Designing a minibinder against a YCII-related domain-containing protein

Target, from Pseudomonadota: MKFYLCKYIPPRADFLASMTGDEREWMRQHGAFLDELLDRGLIVAHGPVMDPGGGYGLSLYRIADDQDIQAITSQDPIVRNGAGHYEHHPMLHLSVHG

Starting binder, 83 residues: SPPVARIADALEPLLDDSVGRQVLGYAGDLADQLSDEVIAGLRDNLVELLRERGSPDADELARFSVAEARELFREFRRRYIDQ

Predicted starting complex, target first:
Amino acid sequence: MKFYLCKYIPPRADFLASMTGDEREWMRQHGAFLDELLDRGLIVAHGPVMDPGGGYGLSLYRIADDQDIQAITSQDPIVRNGAGHYEHHPMLHLSVHG
Amino acid sequence: SPPVARIADALEPLLDDSVGRQVLGYAGDLADQLSDEVIAGLRDNLVELLRERGSPDADELARFSVAEARELFREFRRRYIDQ
């Protein structure tokens, strides 16, 4: 198994205050994408992180050694529509409750 | 204020929506730090989310000044985030 801390970075600092109708729909699809990964067990947690700079989405991956993290996160509908990008940070280990 | 309290309660169902959760969390946590322009944008996004749900409260929220919207976000944080 390998582990990643992934950050979804919005396309601009004021994204939550300036979303278009299309961007709101893509954000909904982004949430559904992460919920599906959670249900499949590819991520163990996800949630938005708040800061004055606009925030980002956190997701913690636990995937098989033969899986490609970039191939997974590139499928996120909000990224596919050109609204933001991912950072991928390899983790040495991920301890979870249970 | 009764209008602020009532609109705060009307926003609570938006926590079931992923976009609503993020907008309300951001607005509530950072209400005192955000510029008037950003507060107005957050208000306007919440108006659109309420309209999508058919809420009669959308038009009332659209009439809030920036100062009223900021107070609303503080009140929402107090009621629904700081629990």
């Amino acid at each position: 198994m390998k582990f990643y801390l992934c950050k979804y970075i919005p396309p601009r600092a004021d994204f939550l205050a300036s979303m278009t109708g299309d961007e709101r729909e893509w954000m909904r699809q982004h949430g559904a994408f992460l919920d599906e990964l959670l249900d499949r067990g590819l991520i163990v947690a996800h949630g938005p992180v708040m800061d004055p700079g606009g925030g980002y989405g956190l997701s913690l991956y636990r995937i098989a050694d033969d899986q490609d993290i970039q191939a997974i996160t590139s499928q996120d509908p909000i990224v596919r529509n050109g609204a933001g990008h991912y950072e991928h940070h390899p983790m040495l280990h991920l301890s979870v409750h249970g | 204020s009764p209008p602020v309290a009532r609109i705060a309660d009307a926003l609570e169902p938006l926590l079931d929506d992923s976009v609503g959760r993020q907008v309300l969390g951001y607005a509530g946590d950072l209400a005192d730090q955000l510029s008037d322009e950003v507060i107005a944008g957050l208000r306007d996004n919440l108006v659109e989310l309420l309209r999508e749900r058919g809420s009669p409260d959308a038009d009332e929220l659209a009439r809030f000044s920036v100062a009223e919207a900021r107070e609303l976000f503080r009140e929402f944080r107090r009621r629904y985030i700081d629990q």

The site includes a helical stretch of the target bearing Leu16, Arg24, Met27 and Arg28, plus a strand and loop running from Pro48 to Gly54. The binder meets it mainly with helices 2 and 3. All structures and binding changes here are computed predictions, not measurements. Each variant is built on the running best, initially the starting binder, and its substitutions carry forward only if it improves on that design.

1. Q: Evaluate V23L+Y26F+L30R+E52R: better binder, worse binder, or equivalent?
A: A far worse binder, by prediction, with no reliable bound structure. Binder Val23, Tyr26 and Leu30 originally meet largely nonpolar surface, while Glu52 forms salt bridges with target Arg24 and Arg28. Reversing that charge plausibly causes repulsion, though the four effects cannot be separated.

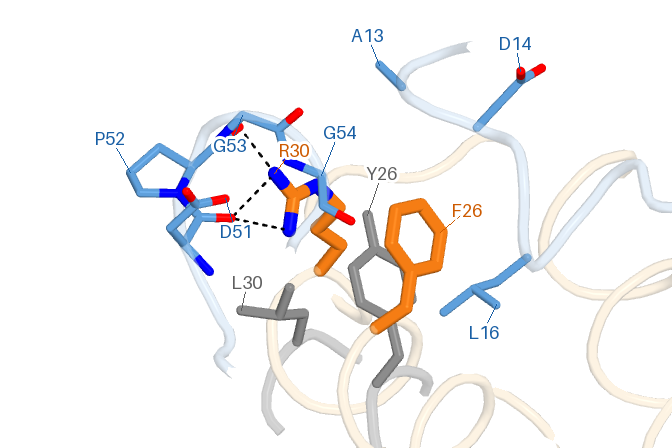
Y26F and L30R, with old side chains in gray and new in orange, near target Leu16, Asp51, Pro52 and Gly54 in blue. Only one of the repeated predictions is pictured each time, with dashes for its possible hydrogen bonds; the discussion ignores those that don't recur across predictions.

2. Q: Would N45W be a step backward for this binder?
A: Yes, predicted binding worsens sharply. Binder Asn45, on helix 3, hydrogen-bonds to target Arg24 and the Leu16 backbone. With tryptophan there, the binder cannot be placed with confidence, probably because the bulky ring cannot reproduce those bonds.

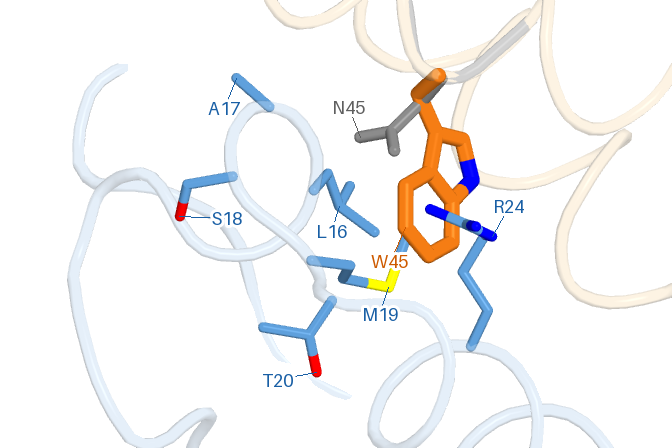
N45W laid onto the earlier design's pose, near target Leu16, Met19 and Arg24.

3. Q: How does Q22W fare compared with the running best?
A: It is predicted to fare better. On helix 2, binder Gln22 rests only against target Pro48, whereas tryptophan also reaches Tyr8, Pro10, Leu16, Met27 and Tyr56. Its broad ring appears to fill a hydrophobic pocket. Binder Val19 and Val23 also gain packing against target Met19 and Leu16, respectively. This becomes the running best.

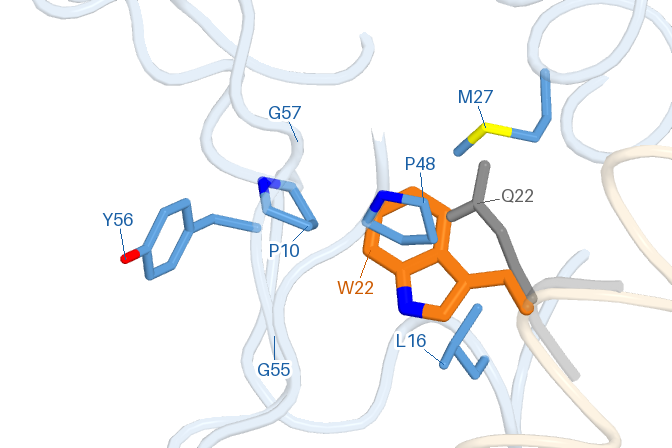
Q22W among target Pro10, Leu16, Met27, Pro48 and Tyr56.

4. Q: Evaluate L49D: better, worse, or equivalent?
A: Far worse in the model. Binder Leu49, on helix 3, lies against target Arg24. Aspartate makes a salt bridge there instead, but binder Val19 loses its packing with target Met19 and Arg24. The charge pair seemingly cannot replace nonpolar support for the arginine's long side chain.

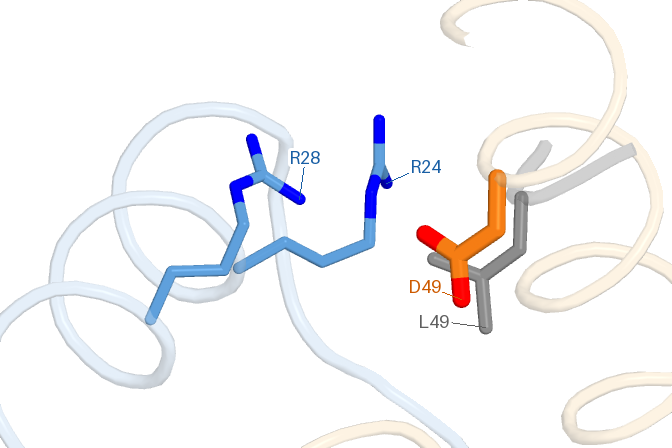
L49D beside target Arg24 and Arg28.

5. Q: Would D17P+Y26F be a step backward?
A: Yes, a large predicted one, leaving the binding mode uncertain. Proline removes the salt bridge from binder loop residue Asp17 to target Arg28 and restricts the backbone. Phenylalanine strips the hydroxyl from binder Tyr26, which lies against target Leu16 and Gly54. Either could be responsible.

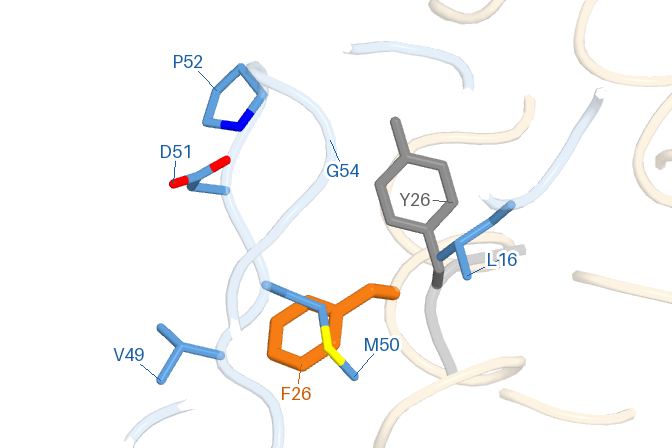
Y26F laid onto the earlier design's pose, near target Leu16, Met50 and Gly54.

6. Q: How does Y26N+N45R fare against the target?
A: It fares far worse computationally, and no dependable complex emerges. Asparagine gives up the ring that meets target Leu16 and Gly54, while arginine at binder position 45 brings positive charge toward target Arg24. Lost packing and repulsion may both contribute.

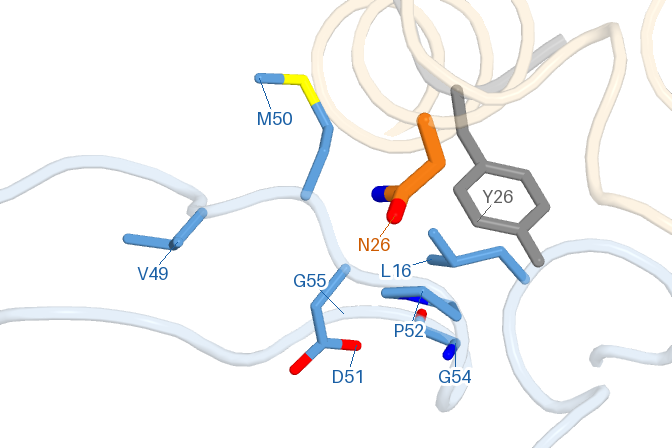
Y26N near target Leu16, Met50, Asp51 and Gly54.

7. Q: Evaluate Y26I+L30K: better binder, worse binder, or equivalent?
A: A much worse binder, as modelled. Binder Ile26 keeps target Leu16 but trades Gly54 for Met50, and binder Val23 loses its packing with target Leu16. Binder Lys30, like the leucine before it, only grazes the target loop and forms no salt bridge with its Asp51. Altered packing along helix 2 may explain the drop.

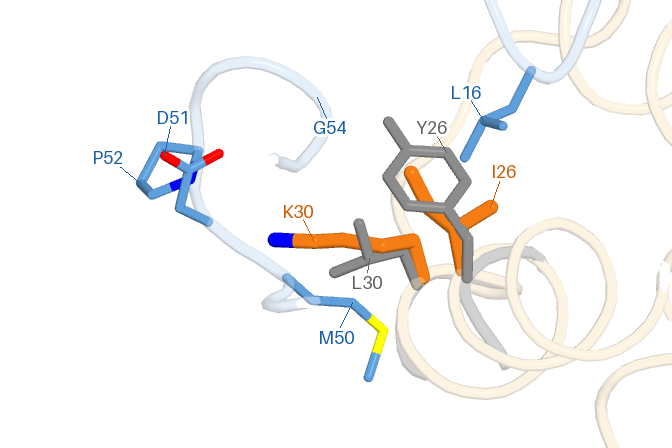
Y26I and L30K near target Leu16, Met50, Asp51 and Pro52.

8. Q: Would S18W set this binder back?
A: No, the prediction is more like standing still. Binder Ser18, at the start of helix 2, skims target Met27 and Arg28, while tryptophan lies against Met27, His30, Gly31 and His46. The contacts do not explain why this extra packing brings no gain. The running best keeps serine.

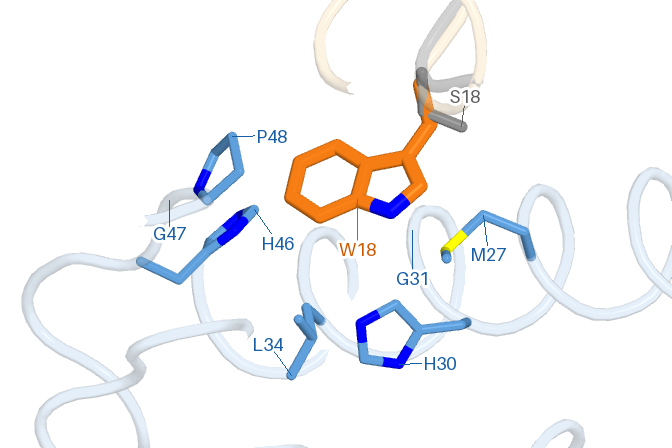
S18W near target Met27, His30, Gly31 and His46.

9. Q: Briefly, how does W22A+G25V compare with the running best?
A: It is expected to bind far more weakly. Alanine vacates the pocket that binder Trp22 fills, just brushing target Leu16. Binder Val25 gains packing with target Met50, but binder Val23 and Tyr26 lose theirs with target Leu16 and Gly54, respectively. The emptied pocket is the likeliest cause.

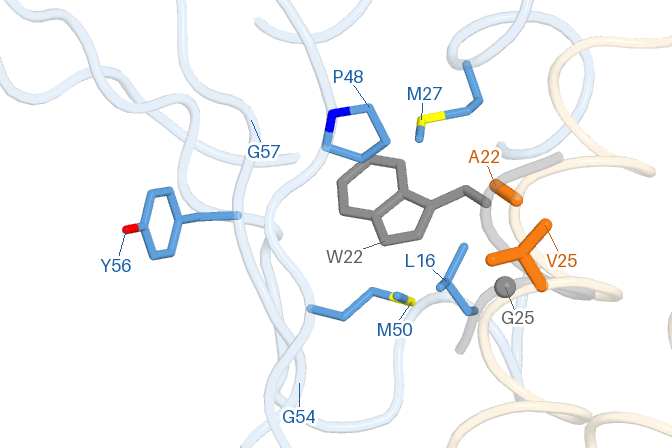
W22A and G25V near target Leu16, Met27, Pro48 and Met50.

10. Q: Evaluate W22Q+G25A: better, worse, or equivalent?
A: Worse, by prediction. Restoring binder Gln22 shrinks its packing to target Pro48 alone, and binder Ala25, like glycine, hardly reaches target Met50. This supports the value of the tryptophan ring seen in variant 3.

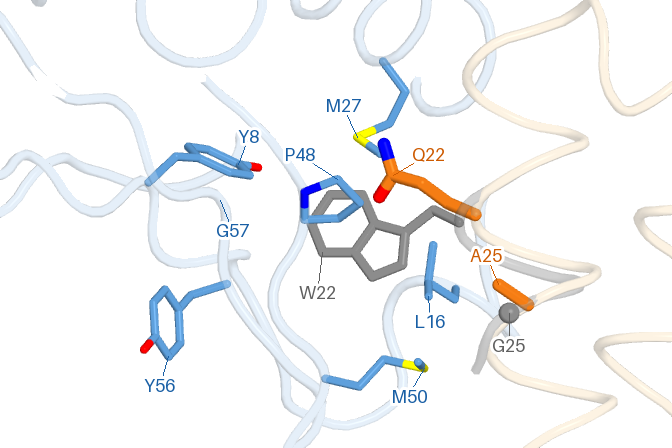
W22Q and G25A near target Tyr8, Pro48, Met50 and Tyr56.

11. Q: Would Y26Q+E48W be a step backward?
A: Yes, modelled binding worsens. Binder Gln26 retains tyrosine's contacts with target Leu16 and Gly54. On helix 3, Trp48 keeps glutamate's contact with target Arg24 and adds Arg28. However, binder Glu52 loses its salt bridge to target Arg24, and binder Val19 and Val23 lose some packing. These indirect losses may outweigh the gain, though neither substitution is isolated.

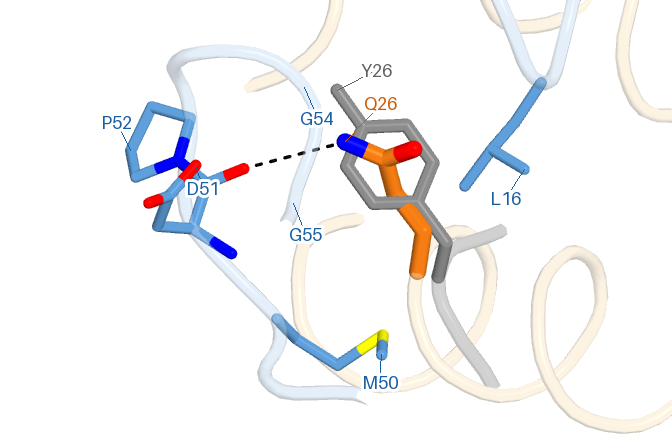
Y26Q near target Leu16, Met50 and Gly54.

12. Q: How does D17P+N45Y fare against the target?
A: It fares far worse in the calculation, with no trustworthy placement. The binder gives up Asp17, which pairs with target Arg28, and Asn45, which hydrogen-bonds to target Leu16 and Arg24 and touches Met19. Tyrosine may fit as poorly as tryptophan in variant 2, but proline could also be at fault.

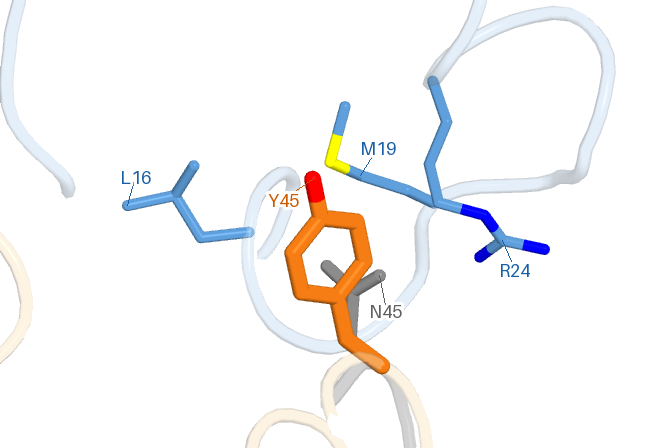
N45Y laid onto the earlier design's pose, near target Leu16, Met19 and Arg24.

13. Q: Evaluate S18Y+L30F: better binder, worse binder, or equivalent?
A: A better binder, as predicted. Glancing contacts become real packing toward both ends of helix 2: binder Tyr18 meets target Met27, His30 and Gly31, and binder Phe30 meets target Met50, Asp51 and Pro52. The flat rings probably cover surface the smaller residues leave exposed, though their shares are unknown. Both join Trp22 in the running best.

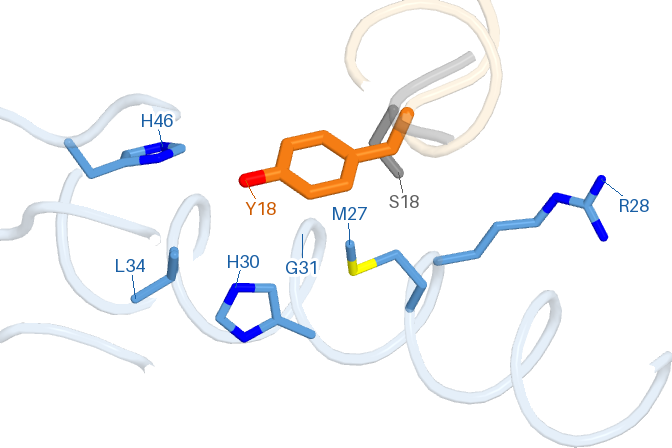
S18Y near target Met27, His30 and Gly31.

14. Q: Would Y18D+F30N+Q33R+N45Q be a step backward?
A: No, predicted binding roughly stands still. Binder Asp18 and Asn30 surrender the aromatic packing. Meanwhile, binder Arg33 hydrogen-bonds to the backbone of target Pro52, which glutamine only grazes. Binder Gln45 keeps the bond to target Arg24, shifts its backbone bond from Leu16 to Met19, and lies against Ala17 and Met19. Gains and losses appear to cancel, and the running best is unchanged.

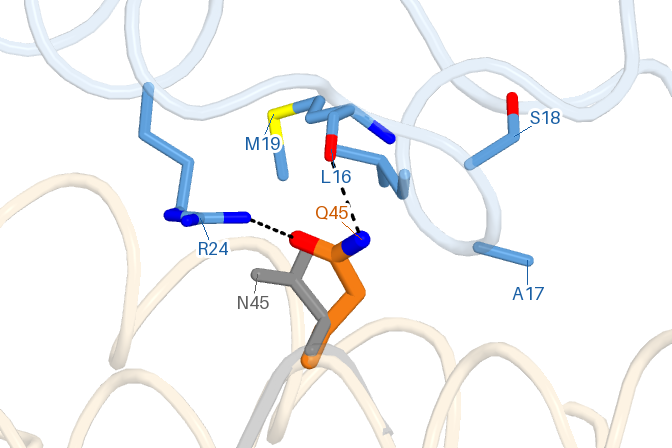
N45Q near target Leu16, Ala17, Met19 and Arg24.

15. Q: How does W22F+F30Y+N45F+E52W compare with the running best?
A: It is predicted to fare far worse, without a well-defined complex. In the binder, the pocket ring at 22 shrinks, the ring at 30 gains a hydroxyl, and aromatics replace Asn45 and Glu52, both polar partners of target Arg24. Losing those partners is plausibly costly, but no single cause can be assigned.

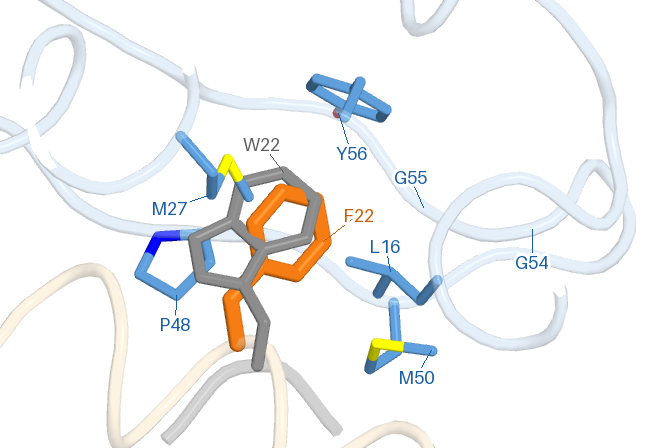
W22F among target Leu16, Met27, Pro48 and Tyr56.

16. Q: Evaluate Y26Q+S35P+V38E+N45Q: better, worse, or equivalent?
A: Better, by prediction, so all four are kept. Binder Gln26 stays against target Leu16, gives up Met50 and Gly54, and hydrogen-bonds to the backbone of Asp51 instead of Pro52. Binder Glu38 rests against target Asp14 and Ala17, where valine scarcely reaches Ala17. Binder Gln45 repeats its contacts from variant 14, while loop residue Pro35, like serine, makes no lasting contact. The longer side chains on helix 3 may help, but the gain belongs to the set.

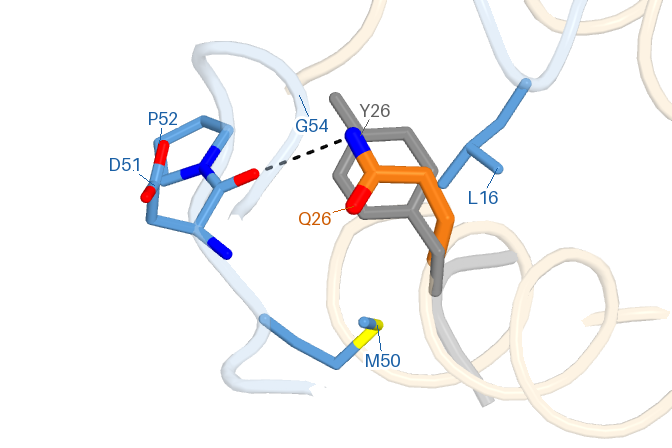
Y26Q near target Leu16, Asp51 and Pro52.

The overall best is variant 16, which carries S18Y+Q22W+Y26Q+L30F+S35P+V38E+N45Q. It is predicted to bind far better than the start, with a confidently modelled interface.

Final sequence: SPPVARIADALEPLLDDYVGRWVLGQAGDFADQLPDEEIAGLRDQLVELLRERGSPDADELARFSVAEARELFREFRRRYIDQ

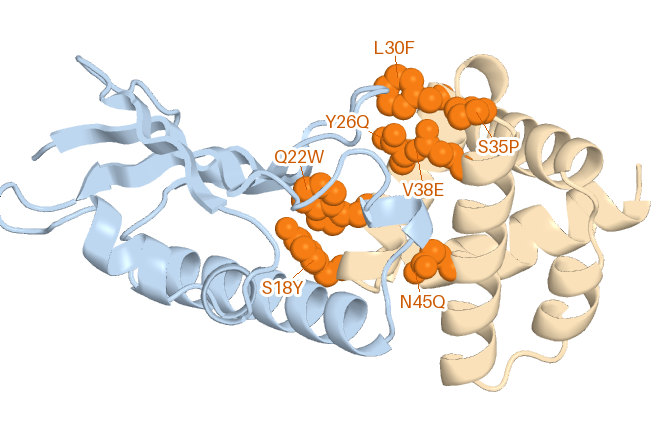
The whole final complex, with the target in pale blue, the binder in pale orange and side chains that differ from the start as orange spheres.

The predictions most clearly favor tryptophan at binder position 22, in the pocket lined by target Tyr8, Leu16, Met27, Pro48 and Tyr56. They also favor flanking it with Tyr18 and Phe30 as a pair, although tryptophan alone at 18 brings no gain. Binder position 26 takes tyrosine or, in suitable company, glamutine against target Leu16.

On helix 3, the predictions favor an amide at 45 that bonds to both the target backbone and its Arg24, with Gln45 accompanied by Glu38 in the best design. Around target Arg24 and Arg28, they favor keeping the binder's acidic Asp17 and Glu52 together with nonpolar Val19 and Leu49.

Single substitutions argue against tryptophan at binder position 45 and aspartate at 49. Less certainly, combined substitutions argue against shrinking 22, other aromatics or arginine at 45, proline at 17, positive charge at 30, and removing the acid at 52.